Editing a minibinder against a DUF6841 domain-containing protein

The target is a DUF6841 domain-containing protein from Alphaproteobacteria: MAREPHLESMLPQAQPDDDLGVQNFLDRFGKALTAGDGAAIADMWETPAFVLGDGMARAVNSREEVEAFFAGAKDQYNELGITDTRPQIVRLDEINDHLVMVRVRWPYLDVQGMERGAETSTYTLTREGDGAWKFRITVMQGAEKPN

The starting binder is a helical design of 85 residues: MSEEKKEHVLEFGMQFLSNLAEMAGQDFGDPEEIKKMLKELSPEQMFEVIFKMMDKVVEKVQNGEPIDIEEALMEIIEEIKEESQ

Computed backbone of the complex, before any changes:
Amino acid sequence: MAREPHLESMLPQAQPDDDLGVQNFLDRFGKALTAGDGAAIADMWETPAFVLGDGMARAVNSREEVEAFFAGAKDQYNELGITDTRPQIVRLDEINDHLVMVRVRWPYLDVQGMERGAETSTYTLTREGDGAWKFRITVMQGAEKPN
Amino acid sequence: MSEEKKEHVLEFGMQFLSNLAEMAGQDFGDPEEIKKMLKELSPEQMFEVIFKMMDKVVEKVQNGEPIDIEEALMEIIEEIKEESQ
């Protein structure tokens, strides 16, 4: 006996971060990365900030340093055939109204929308009042190997 | 749950502080003692330690000054614990 989906099961569910806006923030960051939009990237960072992971630790102290750190990200993705990423929140910890820690999986998507691999990072995001989220700490936790 | 969140923040904090020490060319100190001290803090207090360490290391590096990571960390933790009395 075949079962049909009910209208209720097809309703959009509230996304885990809609109340906080973290998913929208991450979506914008992913788009800026794949577009090579250094100015948009720099707007998303509070400085001084830290980027950590896999034997690397680097402070970024200005908009210019953020732009330099992410320079060439688009070209690197394109050389691998990767044109898109759609961040997946694995875990969100609200520390207070102005501070969250979020673990995010970044799938690498090709032009056909096929996943070619992924990486995971954990971020500390801060904001002033109801303002925009900003990165303060990024910990890169590793890339998954492509199948 | 507060315990699960606290454990996740603690893991993040230990990883961050270890990498910070490595960047500064310093030994982290005794990780088990530092972990015990951080466990006494709330997640919000743990991040206060993290951000104060970030600010201090950035200042020292920008000025070309040495920093004792373990000493600075212990001083900040003690200050925060005293503020929570």

The site lies mostly on the target's β-strands. It includes the hydrophobic side chains of Phe50, Leu52, Ile95, Leu99, Met101, Ile137 and Val139, along with a charged stretch formed by Arg91, Asp93 and Glu94. The binder meets this surface with helices 1 and 3.

All structures here are predicted, and every change in binding is a computational estimate rather than a measurement. Each variant is made from, and compared with, the best design so far, called the reference.

1. What does E44Q, in binder helix 3, do? Computed binding stays about the same. Binder Glu44 rests against target Ile95 and Asn96 and hydrogen-bonds to the latter, whereas Gln44 only grazes them. Losing the charge and the hydrogen bond has little effect, which suggests that neither contributes much. The starting design remains the reference.

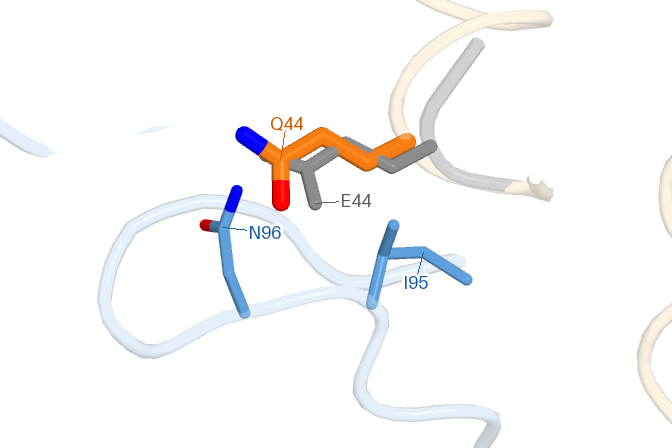
Binder edit E44Q is shown with the old side chain in gray, the new one in orange, and target Ile95 and Asn96 in blue. These views use one predicted model apiece and draw its polar contacts as dashes; the description keeps to bonds found in a majority of the models.

2. How does the binder fare with E4Y in helix 1 and F51A in helix 3? The modelled interface deteriorates sharply. In the reference, binder Glu4 forms a salt bridge with target Arg91, and binder Phe51 lies against target Leu99, Thr124, Thr126 and Arg136. The variant cannot be placed reliably on the target, so its contacts are unknown. Shrinking a phenyl ring to alanine plausibly leaves a hollow, and tyrosine cannot replace the glutamate's charge, but either edit could be responsible. Both are discarded.

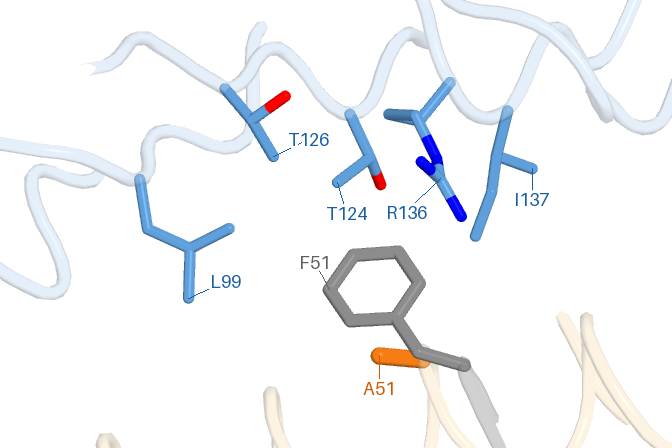
Binder edit F51A appears with target Leu99, Thr124, Thr126, Arg136 and Ile137.

3. What follows from K5R and L20V, both in helix 1? The pair is computed to be favorable. Binder Lys5 lies against target Asp93 and hydrogen-bonds to the backbone of Glu94, while Arg5 forms a salt bridge with Asp93 in this model. Binder Val20 keeps the contact that leucine makes with target Phe50, and binder Val57 now reaches that ring too. Arginine pairs well with a carboxylate, and the shorter valine may let the helices settle around Phe50, but neither edit can be credited alone. Both enter the new reference.

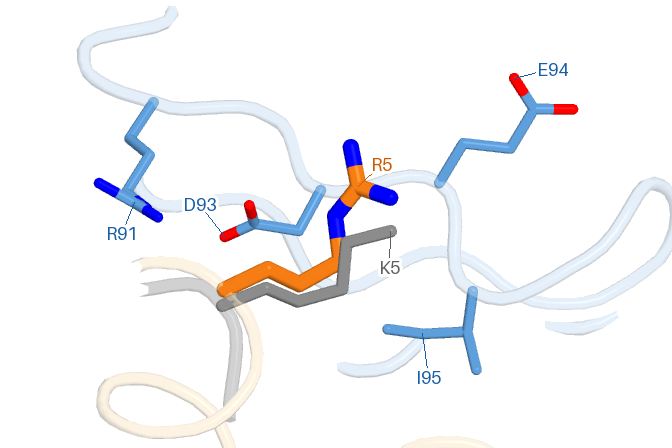
Binder edit K5R is drawn with target Arg91, Asp93, Glu94 and Ile95.

4. What is the effect of N19Y in helix 1? Computed binding goes up. Binder Asn19 contacts only target Leu52, whereas Tyr19 spreads across Leu52, Gly53 and Ala57. Binder Phe16 gives up its own contact with Leu52. A broad aromatic ring probably covers this largely nonpolar strand surface better than a short polar amide can. N19Y joins K5R and L20V in the reference.

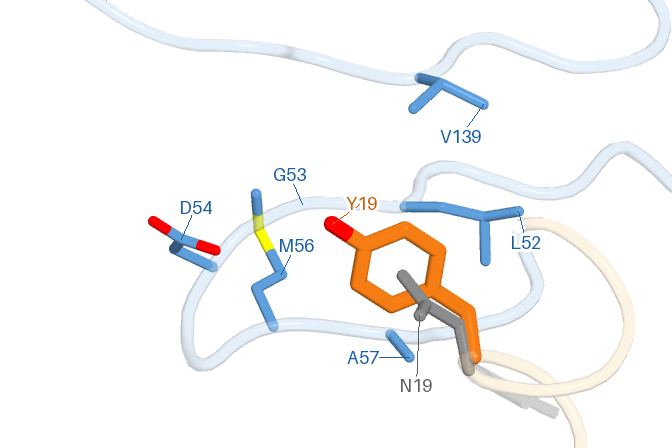
Binder edit N19Y is shown with target residues including Leu52, Gly53, Asp54 and Ala57.

5. What happens when R5E in helix 1 accompanies M54S in helix 3? Computed binding goes down. Binder Arg5, which in this reference hydrogen-bonds to the backbone of target Glu94, gives way to a glutamate that loses that bond and puts a negative charge beside target Asp93. Binder Met54 reaches target Ala49, Phe50 and Ile137, but Ser54 retains only Phe50. Among other shifts, binder Phe51 now meets Ile137, and binder Tyr19 leaves target Ala57 and hydrogen-bonds to Asp54. Charge repulsion and lost hydrophobic packing are both plausible causes, and this variant cannot separate them. Neither edit is kept.

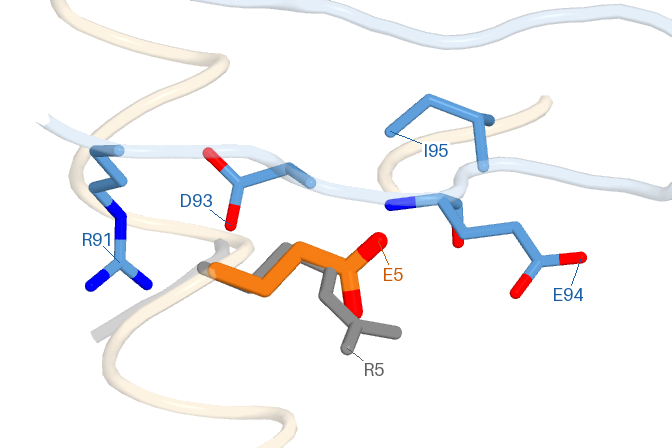
Binder edit R5E appears with target Arg91, Asp93, Glu94 and Ile95.

6. How do H8W and Q15E, both in helix 1, compare with the reference? They are computed to be roughly neutral. Binder His8 contacts target Arg91, and the larger Trp8 extends to Asp93, Met101, Val102 and Arg103 as well. Binder Gln15 just brushes target Val139 and Gln141, while Glu15 sits more firmly against Val139. Elsewhere, binder Glu4 gains a backbone hydrogen bond with Arg91, and binder Glu44 leaves target Ile95. The wider footprint brings no predicted advantage, so the reference stands.

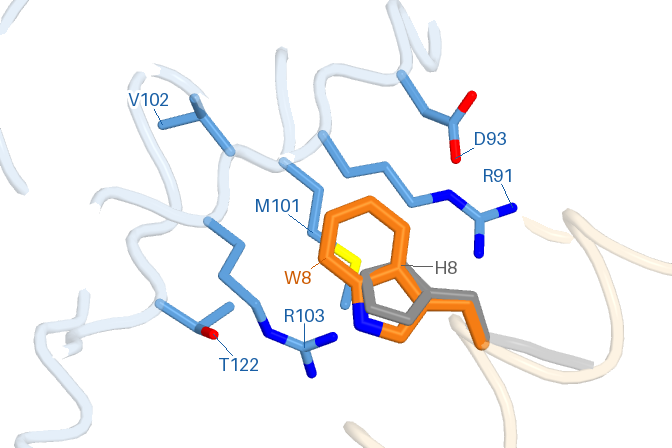
Binder edit H8W is shown with target Arg91, Asp93, Met101, Val102 and Arg103, with the old binder overlaid on the new pose.

7. What does H8W do by itself? Computed binding is again essentially level. Binder Trp8 covers the same enlarged patch of the target, and binder Arg5 picks up target Ile95 as binder Glu44 loses it. This argues against Q15E having hidden a benefit from tryptophan. The contacts do not explain the lack of gain, and they show why a larger footprint is not enough to judge an edit. The reference keeps His8.

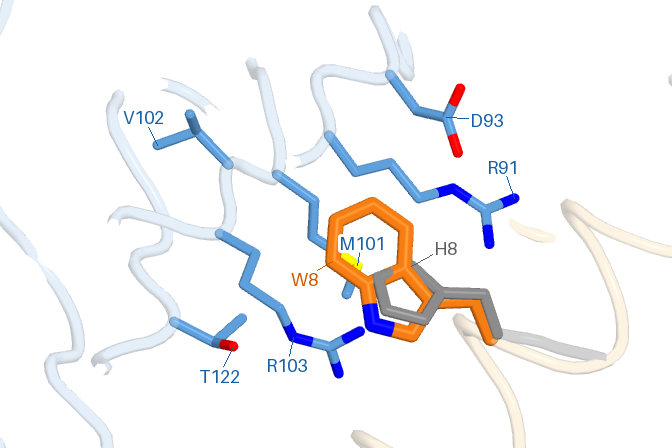
Binder edit H8W is drawn with target Arg91, Asp93, Met101, Val102, Arg103 and Thr122.

8. How does the charge reversal K36E in helix 2 turn out? The modelled interface neither improves nor deteriorates. Binder position 36 makes no lasting contact with the target as either lysine or glutamate, so its charge is probably too remote to matter. The edit is not adopted.

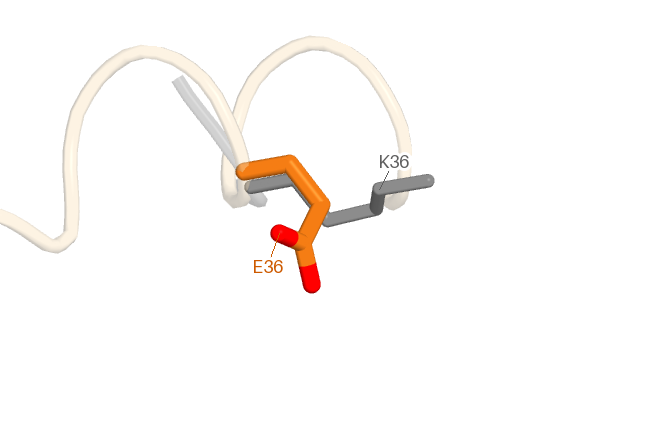
Binder edit K36E is shown with no target residue near enough to draw.

9. What comes of I50R in helix 3? It is computed to be strongly unfavorable. Binder Ile50 makes only glancing contact with target Ile137, yet with Arg50 the prediction finds no dependable bound arrangement. Losing so light a contact seems insufficient to explain this. More likely, a long charged side chain fits poorly among the nonpolar residues of helix 3, disturbing either the interface or the binder's own core. Ile50 stays.

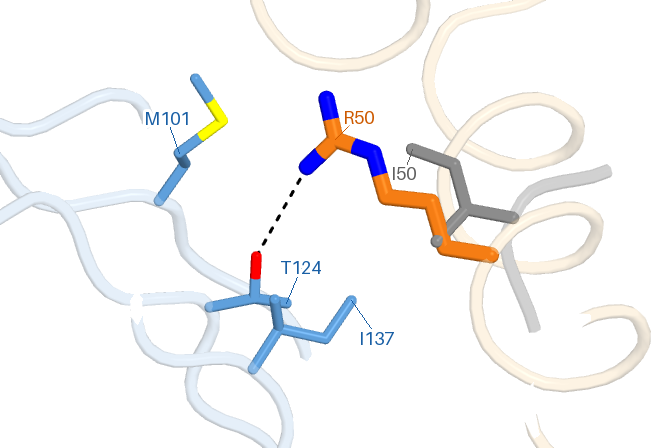
Binder edit I50R appears with target Met101, Thr124 and Ile137.

10. What results from combining H8W with K36E? There is little change in computed binding. Binder Trp8 again reaches beyond target Arg91 to the patch around Met101, while binder Glu36, like the lysine it replaces, has no stable partner on the target. Edits that are neutral separately show no sign of cooperating here, and the reference is unchanged.

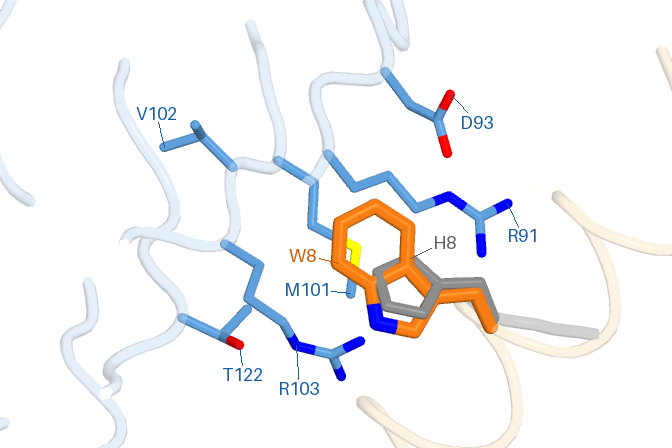
Binder edit H8W is seen with target Arg91, Asp93, Met101, Val102, Arg103 and Thr122.

11. How does S42T, in the loop before helix 3, affect the design? The edit is computed to be about neutral. Neither serine nor threonine at binder position 42 engages the target consistently. Farther away, binder Phe16 regains target Leu52, and binder Tyr19 trades its contact with target Ala57 for a hydrogen bond to Asp54. The same shifts occur in variant 5, so they may be an alternative arrangement of helix 1 with little bearing on the outcome. Ser42 is retained.

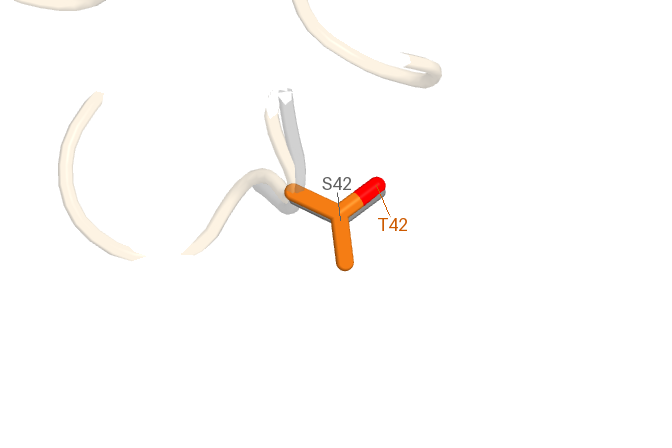
Binder edit S42T is drawn without target residues, as none lies close enough.

12. What about H8W together with I80V in helix 4? The modelled interface holds about steady. Binder Trp8 repeats its broader contacts, and position 80 has no persistent target contact before or after the edit. Target Ile95 gains binder Arg5 as a neighbor and loses binder Pro43. Trimming the isoleucine appears to be tolerated, but neither edit is carried forward.

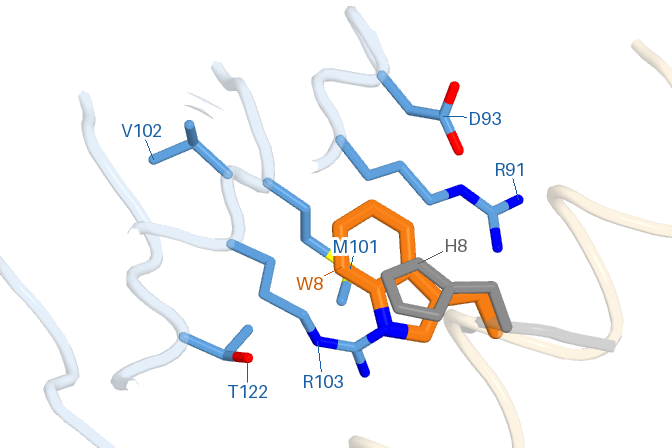
Binder edit H8W appears alongside target Arg91, Asp93, Met101, Val102, Arg103 and Thr122.

13. What do the loop edits M1G and F28L do together? Computed binding hardly moves. Neither binder position holds a contact with the target, with the old side chains or the new. At the interface, binder Arg5 gains target Ile95, binder Phe16 gains Leu52, and binder Tyr19 loses Ala57, apparently with little net effect. The reference stays as it is.

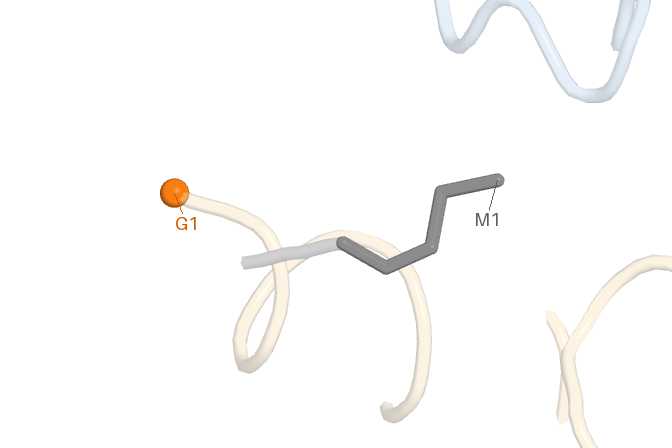
Binder edit M1G is shown with the old binder superimposed on the new pose and no target residue within drawing range.

14. How does the design respond to N63K in helix 3? The modelled interface is about as good as before. Although this helix supplies much of the binding face, neither Asn63 nor Lys63 of the binder stays in touch with the target. The added positive charge seems to find no partner, and the edit is left out.

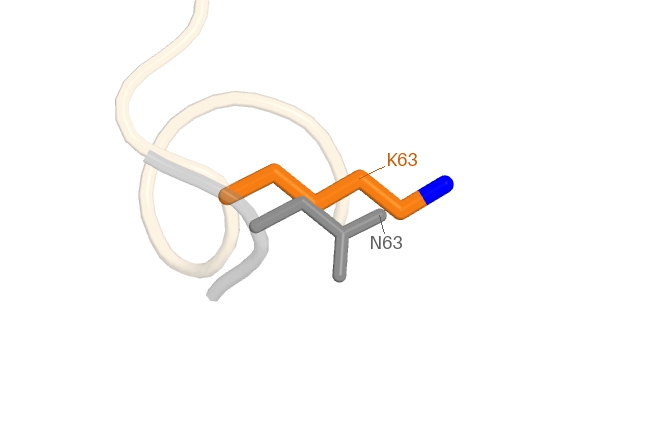
Binder edit N63K appears with no target residue close enough to include.

15. What happens with E70F in helix 4? It is computed to be neither favorable nor unfavorable. Binder Glu70 has no regular target contact, and Phe70 acquires none. Binder Phe16 gains target Leu52, while binder Tyr19 and Glu44 lose target Ala57 and Ile95, respectively. Unlike the ring introduced at position 19, this one presumably has no target surface to cover. Glu70 remains.

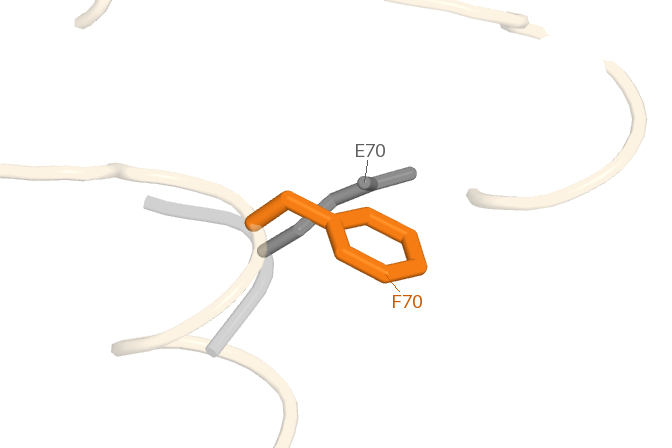
Binder edit E70F is shown with the target too distant to draw.

16. What is the effect of R5Q in helix 1? Computed binding remains close to that of the reference. Binder Gln5 still lies against target Asp93, but lacks arginine's charge and its hydrogen bond to the Glu94 backbone. A positive charge therefore seems dispensable here, which cautions against attributing the gain in variant 3 to the salt bridge. It also suggests that losing arginine does not alone explain variant 5. The reference keeps Arg5.

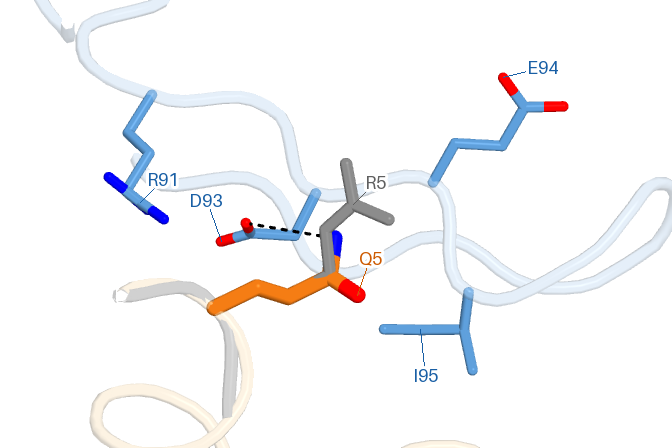
Binder edit R5Q is drawn with target Arg91, Asp93, Glu94 and Ile95, with the old binder overlaid on the new pose.

17. How does M1I, at the binder's amino terminus, fare? The modelled interface shows no real change. Neither methionine nor isoleucine settles against the target. Together with the glycine in variant 13, this suggests a permissive position. The edit is not taken up.

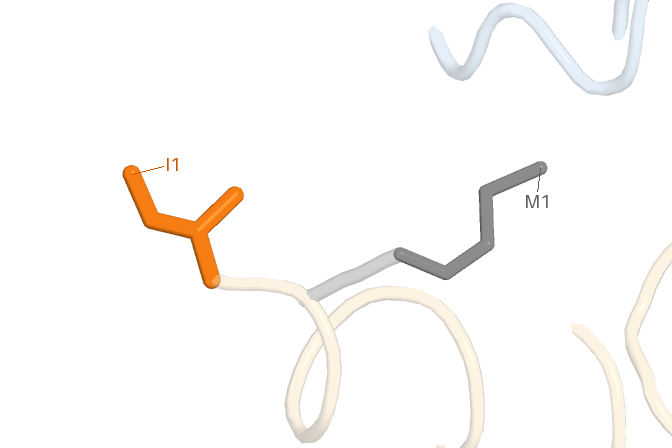
Binder edit M1I is shown with the old binder aligned to the new pose and no target residue near enough to draw.

18. What follows from V9K in helix 1 together with E44Q? Computed binding goes down steeply. In the reference, binder Val9 lightly touches target Ile95 and Met101, and binder Glu44 rests on Ile95 and Asn96. The variant yields no trustworthy model of the complex. Because E44Q alone is neutral in variant 1, V9K is the likelier cause, although that comparison uses an earlier reference. Lysine may force a charge into a nonpolar space, as arginine may at position 50. Both edits are dropped.

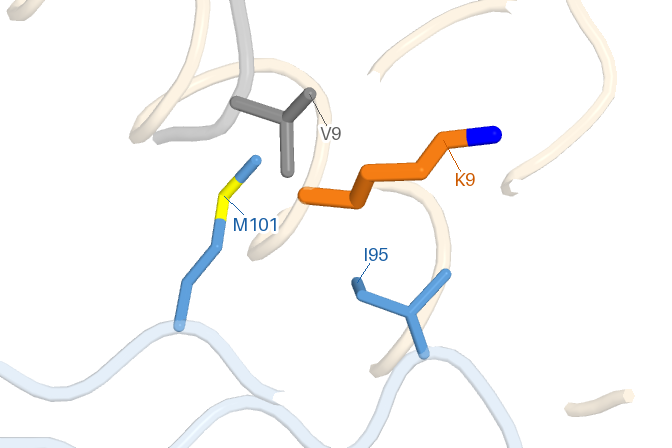
Binder edit V9K appears with target Ile95 and Met101.

The best design overall is variant 4, which carries K5R, N19Y and L20V. Its modelled interface improves greatly on that of the starting design and is predicted with confidence.

Its sequence is: MSEERKEHVLEFGMQFLSYVAEMAGQDFGDPEEIKKMLKELSPEQMFEVIFKMMDKVVEKVQNGEPIDIEEALMEIIEEIKEESQ

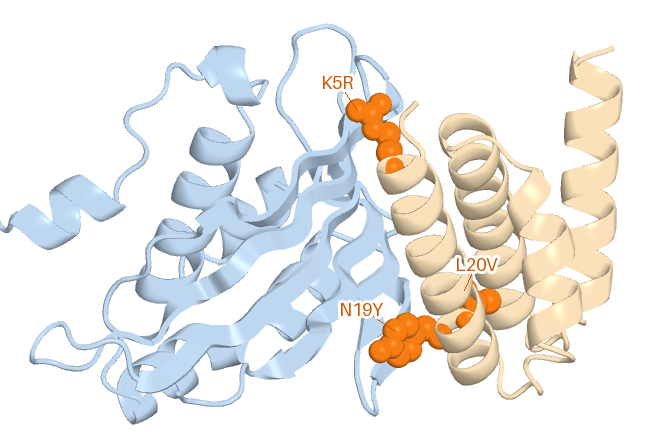
The whole final complex is shown with the target in pale blue, the binder in pale orange, and the side chains that differ from the start as orange spheres.

The predictions favor a binder that covers the target's strands with a continuous hydrophobic face. From helix 1, binder Phe12 meets target Met101, Thr122, Ile137 and Val139. From helix 3, binder Phe47 and Phe51 cover the area around target Leu99 and Thr124. Binder Phe16, Val20, Met23, Met54, Val57 and Val58 gather around target Phe50. Most of these roles are inferred from contacts rather than isolated edits. The clearest single preference is for tyrosine over asparagine at binder position 19, above target Leu52 and Gly53. Arg5 and Val20 are favored as a pair, although glutamine serves about as well as arginine beside target Asp93.

The predictions also favor keeping binder positions 50 and, probably, 9 nonpolar, despite their slight contact with the target. Small side chains at 51 or 54, an acid at 5 and tyrosine at 4 are best avoided, with the caveat that each is seen only alongside another edit. Extra bulk at position 8 and the edits tried away from the interface offer no computed gain in binding.